# Modelled binding of a nanobody to an Algoriphagus plasmid stabilization protein: a residue-by-residue note

The target is a plasmid stabilization protein from unclassified Algoriphagus; the sequence studied may be one domain of it. Binding was never tested in the laboratory here: the structures and all the outcomes below are computed.

Target sequence: MKVIWSKKAISDYHSIIDYLIMNWSESSAEKFIDQVLVKIHLIKTHPEAFEKTNFKKVSKMVITKQITLFFRVSKSRVYLFRFWNNYQNPEKLSL

The site was mostly helical. Lys7, Lys8, Ile10, Ser11, Tyr13, His14, Ser15, Ile17, Asp18, Ile21 and Met22 lay on helices, as did Lys44, while Lys2, Trp5 and Arg82 came from strands. It therefore offered a greasy patch around Trp5, Ile10 and Tyr13, a polar centre at His14, and many positive charges, with Asp18 as a negative exception.

The binder was a nanobody of 121 residues, numbered sequentially along the chain rather than by an antibody scheme.

Starting design: QVQLVESGGGLVQAGDSLRLSCAASGLTFSNLIMGWFRQAPGREREFVASIDGNGGTLYGTDSVKGRFAISRDNAKNTMYLQMNSLKPEDTAVYYCAADDIDDEGESFKYWGQGTQVTVSS

The predicted pose of the binder on its target:
């Protein structure tokens, strides 16, 4: 199953990595990277197991306590839309 | 003027290696996300890899992870894509792209003109 990264998802991912390196440690960033890989693998093997949202067939999955991944599975592809900080104003979320 | 210029493409055999370069000018290089995209004829443009100013890397598909390695040299304002174990399905025009990490647009803001990579079987 092919994984498709949106520009916003790419930017979110790097922003989180930069934040973790700058404010915590490289080890914290490596842990986040590993969790993202594991969670994407779960989506690829169990594509219908995840909570739906009110957005156009967009699903969500918690990556860490602070970070939620918004995605869609369609035609054997996983579309990644956002890595969202859960403590942000939810009205700023755009998919 | 912002300018991204790709080089290093060409015709190779399956199993060969190539190294692509993307030279950037007119930007503050260290504050950018930079990446590689590719487009084969009749296909949608595909995300290949990206790297941020702190060296954090992201690979777009399992098929390129482990074969391709992205890197950047901030002193030379240049990003690289090392492509190993090339396959015919890697045949595409490869594009360098760049954007500010905080830009809210739906696509990367700056693009190169592309470099052709052709892998024969």
């Amino acid at each position: 199953m092919k994984v498709i990264w949106s520009k916003k998802a790419i930017s979110d991912y790097h922003s989180i990595i930069d934040y973790l390196i700058m404010n915590w440690s490289e080890s914290s960033a490596e842990k986040f990277i590993d969790q993202v890989l594991v969670k994407i693998h779960l989506i690829k093997t169990h594509p219908e197991a995840f909570e739906k949202t009110n957005f156009k067939k967009v699903s969500k999955m918690v990556i860490t306590k602070q970070i939620t991944l918004f995605f869609r599975v369609s035609k054997s592809r996983v579309y990644l839309f956002r890595f969202w900080n859960n403590y942000q104003n939810p009205e700023k979320l755009s998919l | 003027q912002v300018q991204l210029v790709e080089s290093g493409g060409g015709l190779v055999q399956a199993g060969d290696s190539l190294r692509l370069s993307c030279a950037a000018s007119g930007l503050t290089f260290s504050n950018l996300i930079m990446g590689w995209f590719r487009q084969a004829p009749g296909r949608e443009r595909e995300f290949v890899a990206s790297i941020d100013g702190n060296g954090g890397t992201l690979y777009g598909t399992d098929s390129v992870k482990g074969r391709f390695a992205i890197s950047r040299d901030n002193a030379k304002n240049t990003m690289y894509l090392q492509m190993n174990s090339l396959k015919p399905e890697d045949t595409a025009v490869y594009y360098c792209a760049a954007d500010d990490i905080d830009d809210e647009g739906e696509s990367f803001k700056y693009w190169g003109q592309g470099t052709q990579v052709t892998v024969s079987s």

In the starting model, Leu58 of CDR2 sat against Trp5, Ile10 and Tyr13, and framework Phe47 against Trp5 and Ile10. Ser50 and Asp52 hydrogen-bonded to His14. Ile33 of CDR1 touched Ser11 and His14. Acidic binder residues faced target lysines: Glu46 with Lys2, Asp62 with Lys44, and Asp99 and Asp103 with Lys7. Framework Arg43 lay near Lys2, a pairing of like charges. Each trial below was compared with the best design so far, called the reference.

## 1. Trial 1: L58F/E106Y

The edits replaced Leu58, in the greasy patch formed by Trp5, Ile10 and Tyr13, and Glu106 of CDR3, which made only light contact with Lys7 and Lys8. The double variant was predicted to bind far worse, and the reference stayed as it was. Neither new side chain was placed reliably, so new contacts cannot be described. A bulkier ring at 58 and a lost negative charge near two lysines may both have hurt, but this trial cannot separate them.

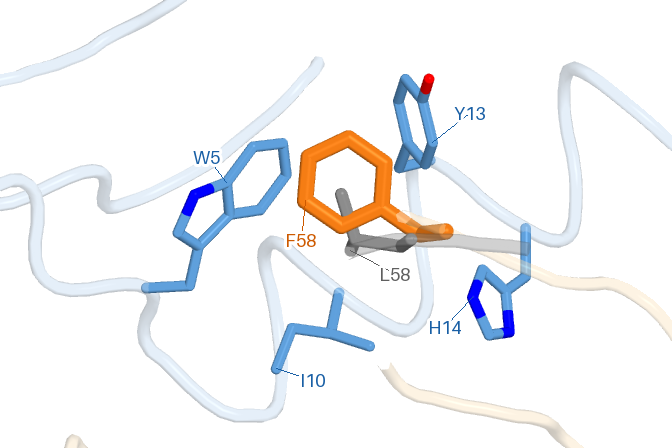
Close-up of L58F with target residues Trp5, Ile10, Tyr13 and His14; the old side chain is gray, the new one orange and the target's residues blue. The close-ups each come from a single predicted structure, whose polar contacts are dashed; the discussion ignores those that don't recur across predictions.

## 2. Trial 2: S50R/I101M

Ser50 of CDR2 hydrogen-bonded to His14, and Ile101 of CDR3 rested against His14 and Ser15. One edit put a long, charged side chain in place of a small polar one; the other exchanged a branched greasy side chain for a flexible one. The pair came out far behind in the prediction, and the reference was kept. The model gave no dependable position for Arg50 or Met101. Arginine's size and charge were probably a poor match for the space serine had filled, though methionine's share is unknown.

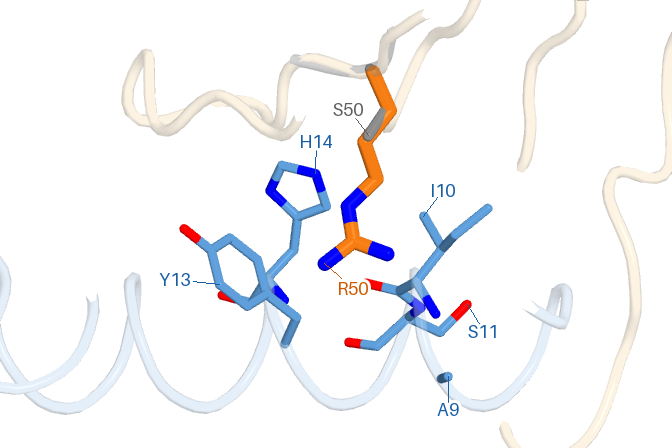
Close-up of S50R, laid onto the earlier design's pose, with target residues Ala9, Ile10, Ser11, Tyr13 and His14.

## 3. Trial 3: L58A/G105T

Leu58 was edited again, this time to a much smaller side chain. The second edit fell on Gly105 of CDR3, whose backbone hydrogen-bonded to Lys7. This variant was a far poorer predicted binder, so the reference did not change. No trustworthy contacts emerged for either residue. Alanine offers much less greasy surface to Trp5, Ile10 and Tyr13, which is a plausible cause, but the threonine at 105 may have contributed too.

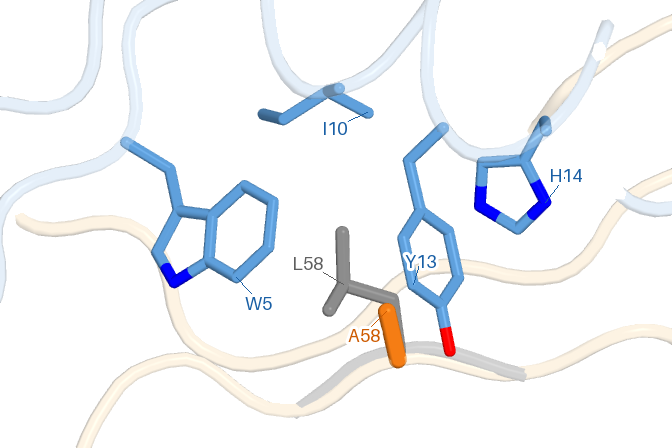
Close-up of L58A, laid onto the earlier design's pose, with target residues Trp5, Ile10, Tyr13 and His14.

## 4. Trial 4: D52L/I101L

Asp52 of CDR2 hydrogen-bonded to His14 and lay against it, but it also sat near Asp18, which carries the same charge. Ile101 contacted His14 and Ser15. Both became leucine. Binding was predicted to be severely impaired, and the reference carried on unaltered. Where the two leucines would sit remained unclear. Leucine cannot hydrogen-bond through its side chain, so the loss of Asp52's bond to His14 may have outweighed any relief from the nearby Asp18.

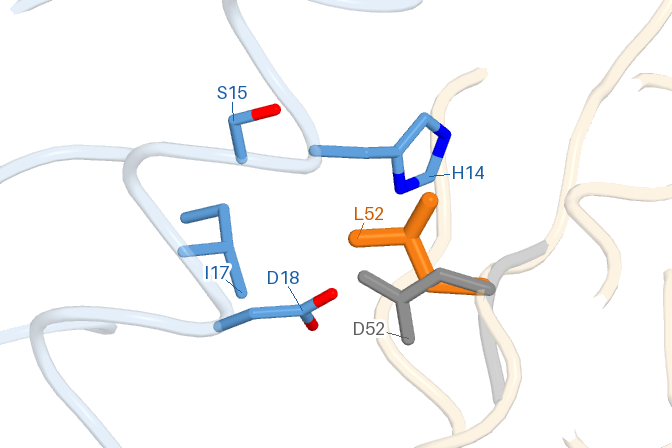
Close-up of D52L, laid onto the earlier design's pose, with target residues His14, Ser15, Ile17 and Asp18.

## 5. Trial 5: S50Y/T57F

Here Ser50, the hydrogen-bonding partner of His14, became tyrosine, and Thr57 of CDR2, which only grazed Tyr13 and His14, became phenylalanine. Two aromatic rings thus entered the same loop. The model expected far weaker binding, and the reference held. It could not settle either ring into a credible position. Tyrosine keeps a hydroxyl group but is much larger than serine, so crowding is a reasonable suspicion; the effect of Phe57 cannot be told apart.

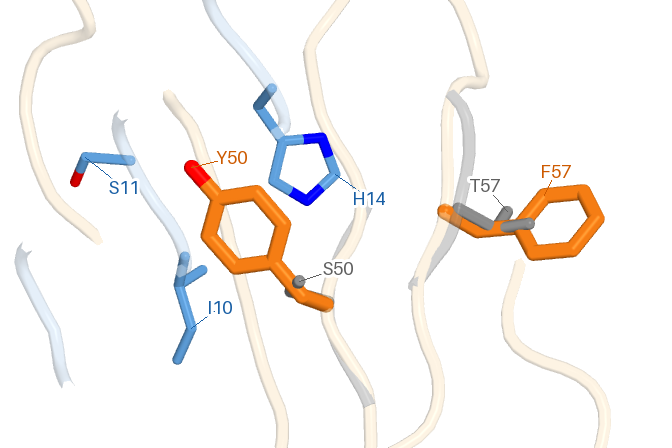
Close-up of S50Y/T57F, laid onto the earlier design's pose, with target residues Ile10, Ser11 and His14.

## 6. Trial 6: G56R/L58I

Gly56 of CDR2 hydrogen-bonded to His14 through its backbone, and Leu58 filled its usual place in the greasy patch. The edits were to arginine and to isoleucine, leucine's isomer. Together they were predicted to impair binding, by a plain margin rather than a large one, and were not carried forward. Ile58 kept all of leucine's neighbours and added His14, while Arg56 lay along Ile17 and Ile21. The hydrogen bonds from Gly56 and Asp52 to His14 disappeared, as did the salt bridge between Asp62 and Lys44. Those polar losses probably outweighed the added contact.

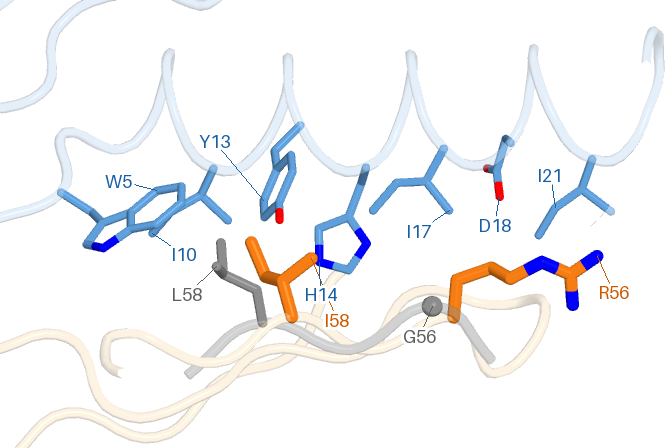
Close-up of L58I/G56R with target residues Trp5, Ile10, Tyr13, His14, Ile17, Asp18 and Ile21.

## 7. Trial 7: D102Y

Asp102 of CDR3 had little to do at the interface beyond a slight contact with Ser15. This single edit replaced its negative charge with a large aromatic side chain. The variant was predicted to bind far worse, and the reference remained in place. Tyr102 had no reliable position in the model. The contacts do not explain so large a drop from such a lightly engaged residue.

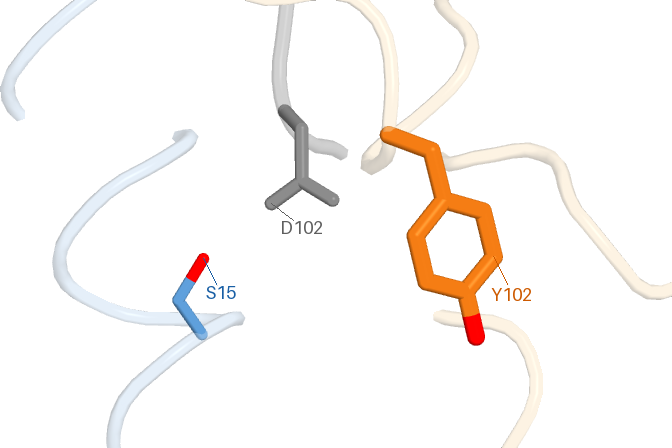
Close-up of D102Y, laid onto the earlier design's pose, with target residue Ser15.

## 8. Trial 8: L58I/E106D

Leu58 again became isoleucine, now joined by a shortening of Glu106 to aspartate. Leu58 touched Trp5, Ile10 and Tyr13; Glu106 was loosely placed beside Lys7 and Lys8. The combination fell far behind in the prediction, leaving the reference untouched. Neither replacement could be located with confidence. Both edits were conservative in character, and the contacts offer no clear account of the size of the loss.

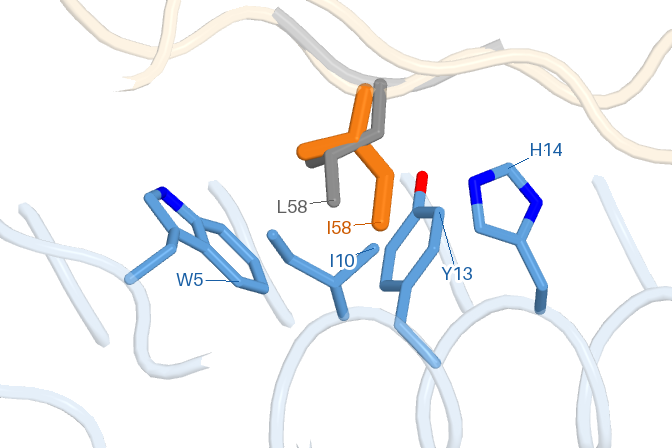
Close-up of L58I, laid onto the earlier design's pose, with target residues Trp5, Ile10, Tyr13 and His14.

## 9. Trial 9: E106D

This trial tested the aspartate at 106 alone. The edit kept the negative charge of Glu106, which made slight contact with Lys7 and Lys8, but shortened the side chain. It was a poorer predicted binder by a plain margin, and glutamate stayed in the reference. Asp106 did form a salt bridge with Lys8, so its direct contact looked stronger, not weaker. The listed contacts therefore do not explain the result; a cost elsewhere is possible but was not visible.

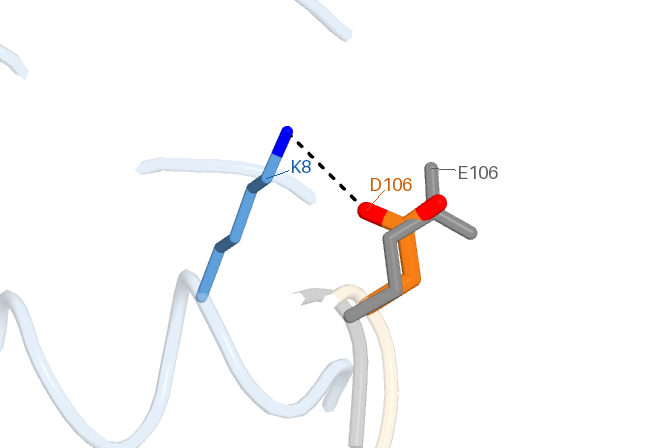
Close-up of E106D with target residue Lys8.

## 10. Trial 10: N54R

Asn54 of CDR2 hydrogen-bonded to Asp18, the acidic residue in an otherwise largely basic site. The edit replaced this neutral side chain with a long, positively charged one. Binding was predicted to improve greatly, and N54R became part of the reference. Arg54 formed a salt bridge with Asp18 and lay against Met22. Elsewhere, Glu104 of CDR3 gained a salt bridge with Arg82, and Asp52 was no longer listed as crowding Asp18. The likely reason is that opposite charges now met at Asp18, with added reach to Met22.

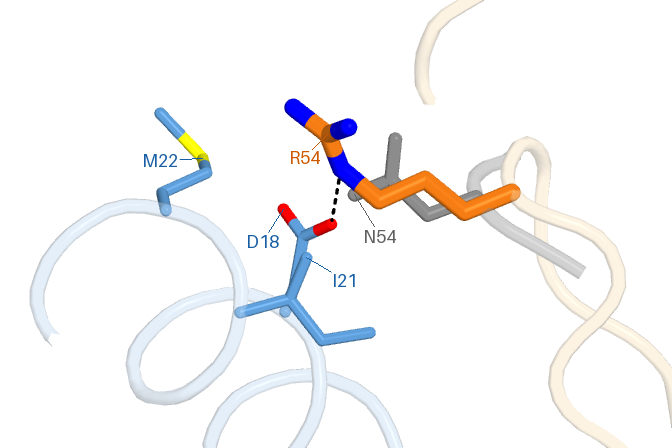
Close-up of N54R with target residues Asp18, Ile21 and Met22.

## 11. Trial 11: L58F

Phenylalanine at 58 was tried alone, against the new reference. Leu58 was still in contact with Trp5, Ile10 and Tyr13. The edit was predicted to make binding far worse, and leucine was retained. No firm placement was found for Phe58. Since both side chains are greasy, the difference more likely lies in the size and shape of the ring. The result also shows that this edit could by itself account for a large loss like that of Trial 1.

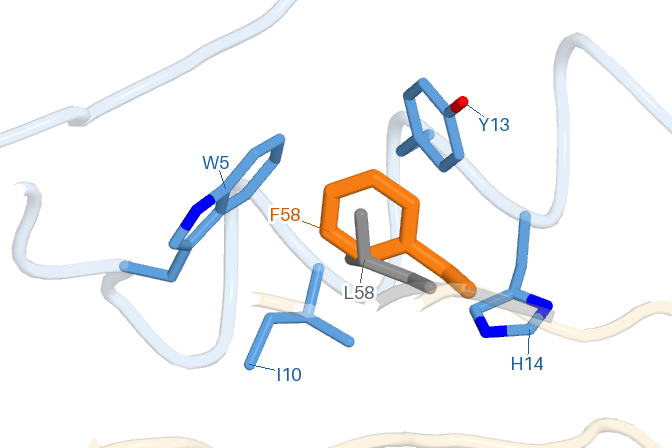
Close-up of L58F with target residues Trp5, Ile10, Tyr13 and His14.

## 12. Trial 12: Y59L

Tyr59, beside Leu58 in CDR2, had only a marginal contact with Trp5. The edit removed its ring and hydroxyl group but kept a greasy side chain. The prediction hardly moved, and the reference was kept as it stood. Leu59 had no lasting contact with the target. Nearby, Ile101 picked up Ser11 while Ile33 let go of it, an apparent exchange. A residue this marginal probably had little binding to lose.

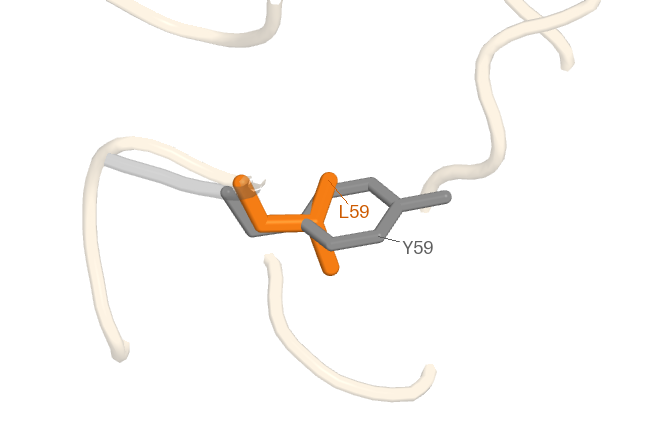
Close-up of Y59L, where no target residue is close enough to be drawn.

## 13. Trial 13: L58K

This edit put a positive charge at the end of a long, flexible chain where Leu58 had met Trp5, Ile10 and Tyr13. It came out far behind in the prediction, and the reference did not change. The model offered no convincing position for Lys58. A charged group is costly to bury among greasy and aromatic side chains, which is the probable reason.

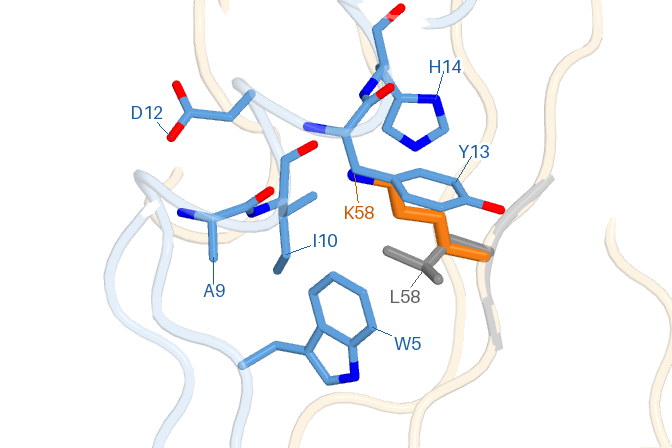
Close-up of L58K, laid onto the earlier design's pose, with target residues Trp5, Ala9, Ile10, Asp12, Tyr13 and His14.

## 14. Trial 14: G56P/D103N

In the current reference, Gly56 made only slight contact with His14. Asp103 of CDR3 held Lys7 twice, by a backbone hydrogen bond and by a salt bridge. The edits introduced a rigid, greasy proline and removed the charge at 103. The pair was a better predicted binder by a plain margin, and both edits entered the reference. Pro56 contacted Ile17, while Asn103 kept the backbone hydrogen bond but not the salt bridge. Ile101 moved from His14 to Ser11, Ile33 lost Ser11, Asp52 again neared Asp18, and the Arg54–Asp18 salt bridge was no longer seen. Proline's greasy contact may have helped, but the two edits were not separated.

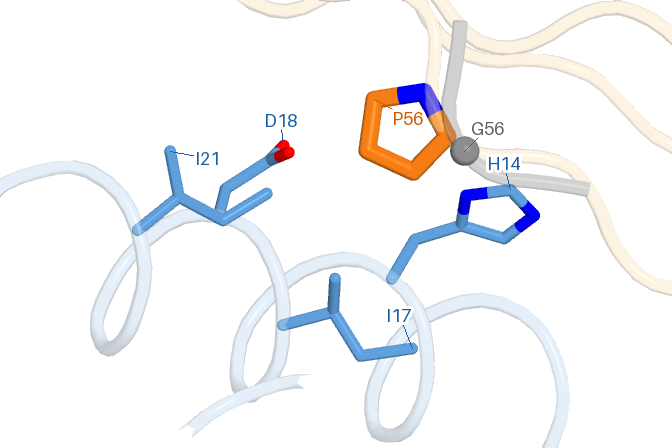
Close-up of G56P with target residues His14, Ile17, Asp18 and Ile21.

## 15. Trial 15: S50D/P56R

Ser50 now both hydrogen-bonded to His14 and lay against it, and Pro56 touched Ile17. The edits placed a negative charge at 50 and a positive one at 56. Predicted binding fell sharply, and serine and proline stayed. Neither charged residue had a dependable pose. Arginine gives up proline's compact greasy surface beside Ile17, which may be part of the cause, but the damage cannot be divided between the positions.

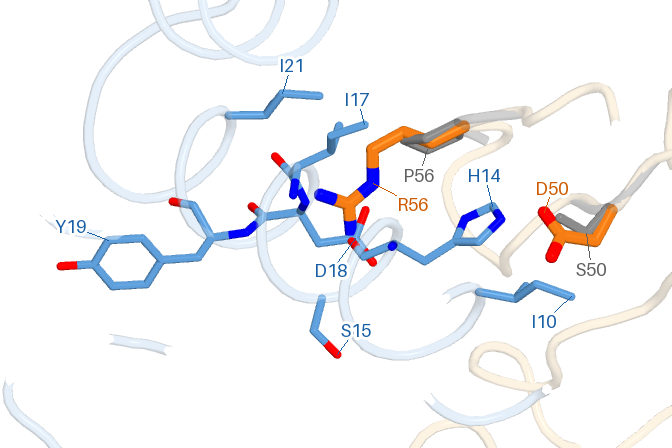
Close-up of P56R/S50D, laid onto the earlier design's pose, with target residues Ile10, His14, Ser15, Ile17, Asp18, Tyr19 and Ile21.

## 16. Trial 16: I33T

Ile33, the CDR1 contribution to the interface, lay against His14. The edit kept a branched side chain but made it smaller and more polar. The variant was predicted to bind far worse, and isoleucine was retained. Thr33 could not be positioned with any certainty. The loss of greasy surface facing His14 is the simplest explanation.

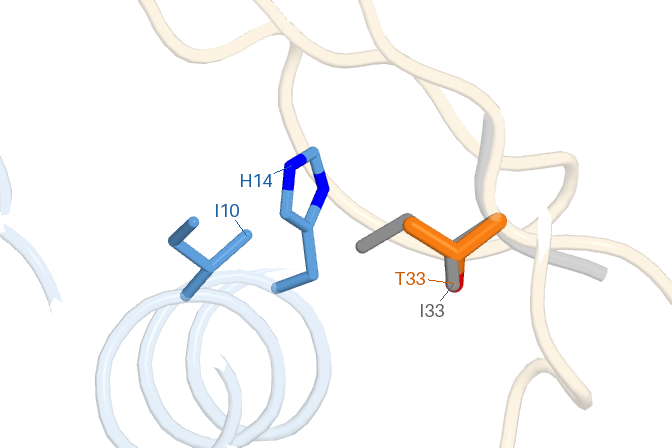
Close-up of I33T, laid onto the earlier design's pose, with target residues Ile10 and His14.

## 17. Trial 17: D52Y/T57L

Asp52 hydrogen-bonded to His14 despite its closeness to Asp18, and Thr57 brushed Tyr13 and His14. They became tyrosine and leucine. The double variant was a far poorer predicted binder, and the reference stood. Tyr52 did lie against His14 and Asp18, but the hydrogen bond to His14 was gone. Leu57 held no stable target contact, Arg54 lost its contact with Asp18, and Pro56 turned towards the binder's own Ile33. Losing the polar link to His14 probably mattered, although Leu57 may have added to the harm.

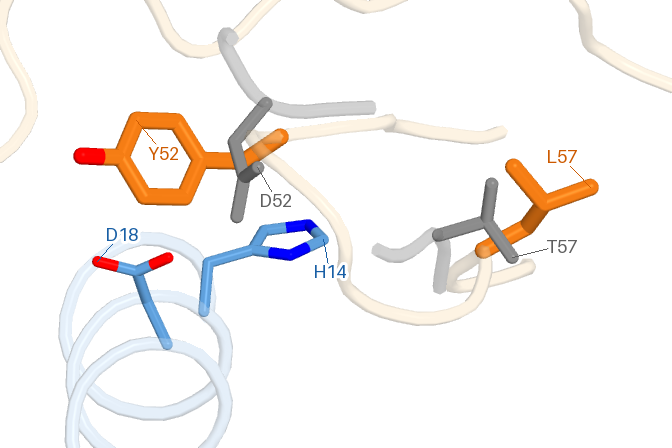
Close-up of D52Y/T57L with target residues His14 and Asp18.

## 18. Trial 18: I101L

Leucine at 101 was now tested alone. Ile101 was resting against Ser11 in this reference. The edit kept the greasy character and changed only the branching. It was predicted to impair binding, plainly but not drastically, so isoleucine remained. Leu101 shifted to His14, Ile33 recovered Ser11, and Arg54 regained its salt bridge with Asp18. Against this, Ser50 no longer lay against His14, nor Asp99 against Lys7. The altered shape may have disturbed neighbouring contacts, at a net cost.

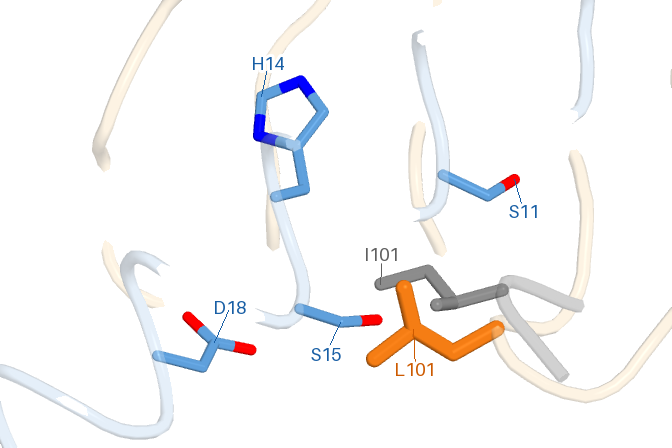
Close-up of I101L with target residues Ser11, His14, Ser15 and Asp18.

## 19. Trial 19: N103Q

Asn103 hydrogen-bonded to Lys7 through its backbone. The edit lengthened the side chain while keeping its uncharged amide. The prediction was essentially level with the reference, which kept asparagine. Gln103 made the same backbone hydrogen bond to Lys7. Because that contact does not depend on the side chain, a small change of length probably had little to act on.

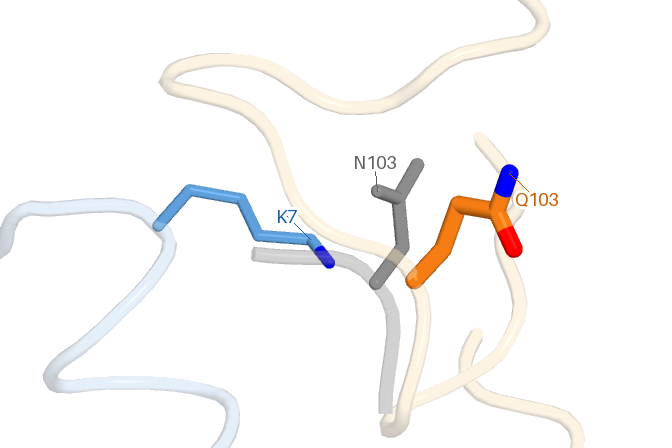
Close-up of N103Q with target residue Lys7.

## The best design

The overall best was the variant from Trial 14, carrying N54R, G56P and D103N. It was predicted to bind far better than the starting design.

Final design: QVQLVESGGGLVQAGDSLRLSCAASGLTFSNLIMGWFRQAPGREREFVASIDGRGPTLYGTDSVKGRFAISRDNAKNTMYLQMNSLKPEDTAVYYCAADDIDNEGESFKYWGQGTQVTVSS

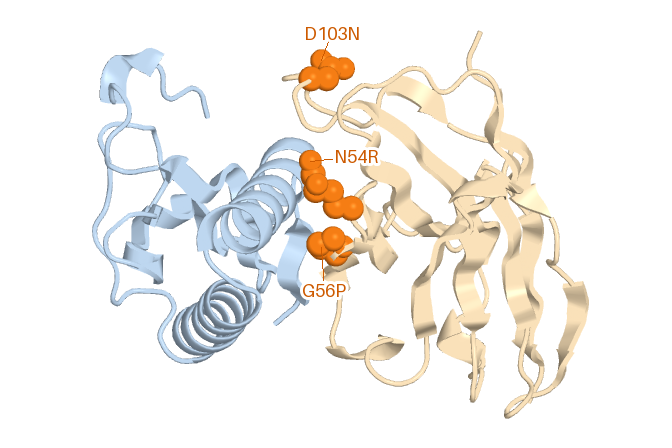
The whole final complex, with the target pale blue, the binder pale orange and the side chains that differ from the start as orange spheres.

## What this target wants from a binder

The predictions favored a leucine at 58 facing Trp5, Ile10 and Tyr13. Phenylalanine and lysine each failed alone there; alanine and isoleucine failed only in company, so their own costs are less certain. Phe47, never edited, served the same patch. Isoleucine at 33 was favored over threonine, and isoleucine at 101 over leucine.

Around His14, the predictions favored a small polar serine at 50 and an aspartate at 52 that can hydrogen-bond. Every replacement at these positions did badly, though always alongside another edit. At Asp18, a positive side chain at 54 was favored, and this was the clearest single gain. Next to Ile17, proline at 56 was part of an improvement, while arginine there appeared only in losing pairs.

The many basic residues suit acidic partners: in the final model Glu46 met Lys2, Asp62 met Lys44, Asp99 met Lys7, Glu104 met Arg82 and Glu106 met Lys8. More charge pairing was not always better, however. Aspartate at 106 gained a salt bridge and still lost ground, and the best design gave up the one at 103, where asparagine and glutamine were predicted to be about equal. Asp102 is best left alone, for reasons the contacts do not show, whereas position 59 tolerated leucine.

What the predictions advise against is bulk or charge in the greasy patch, large side chains at 50, and the loss of the polar link from 52 to His14.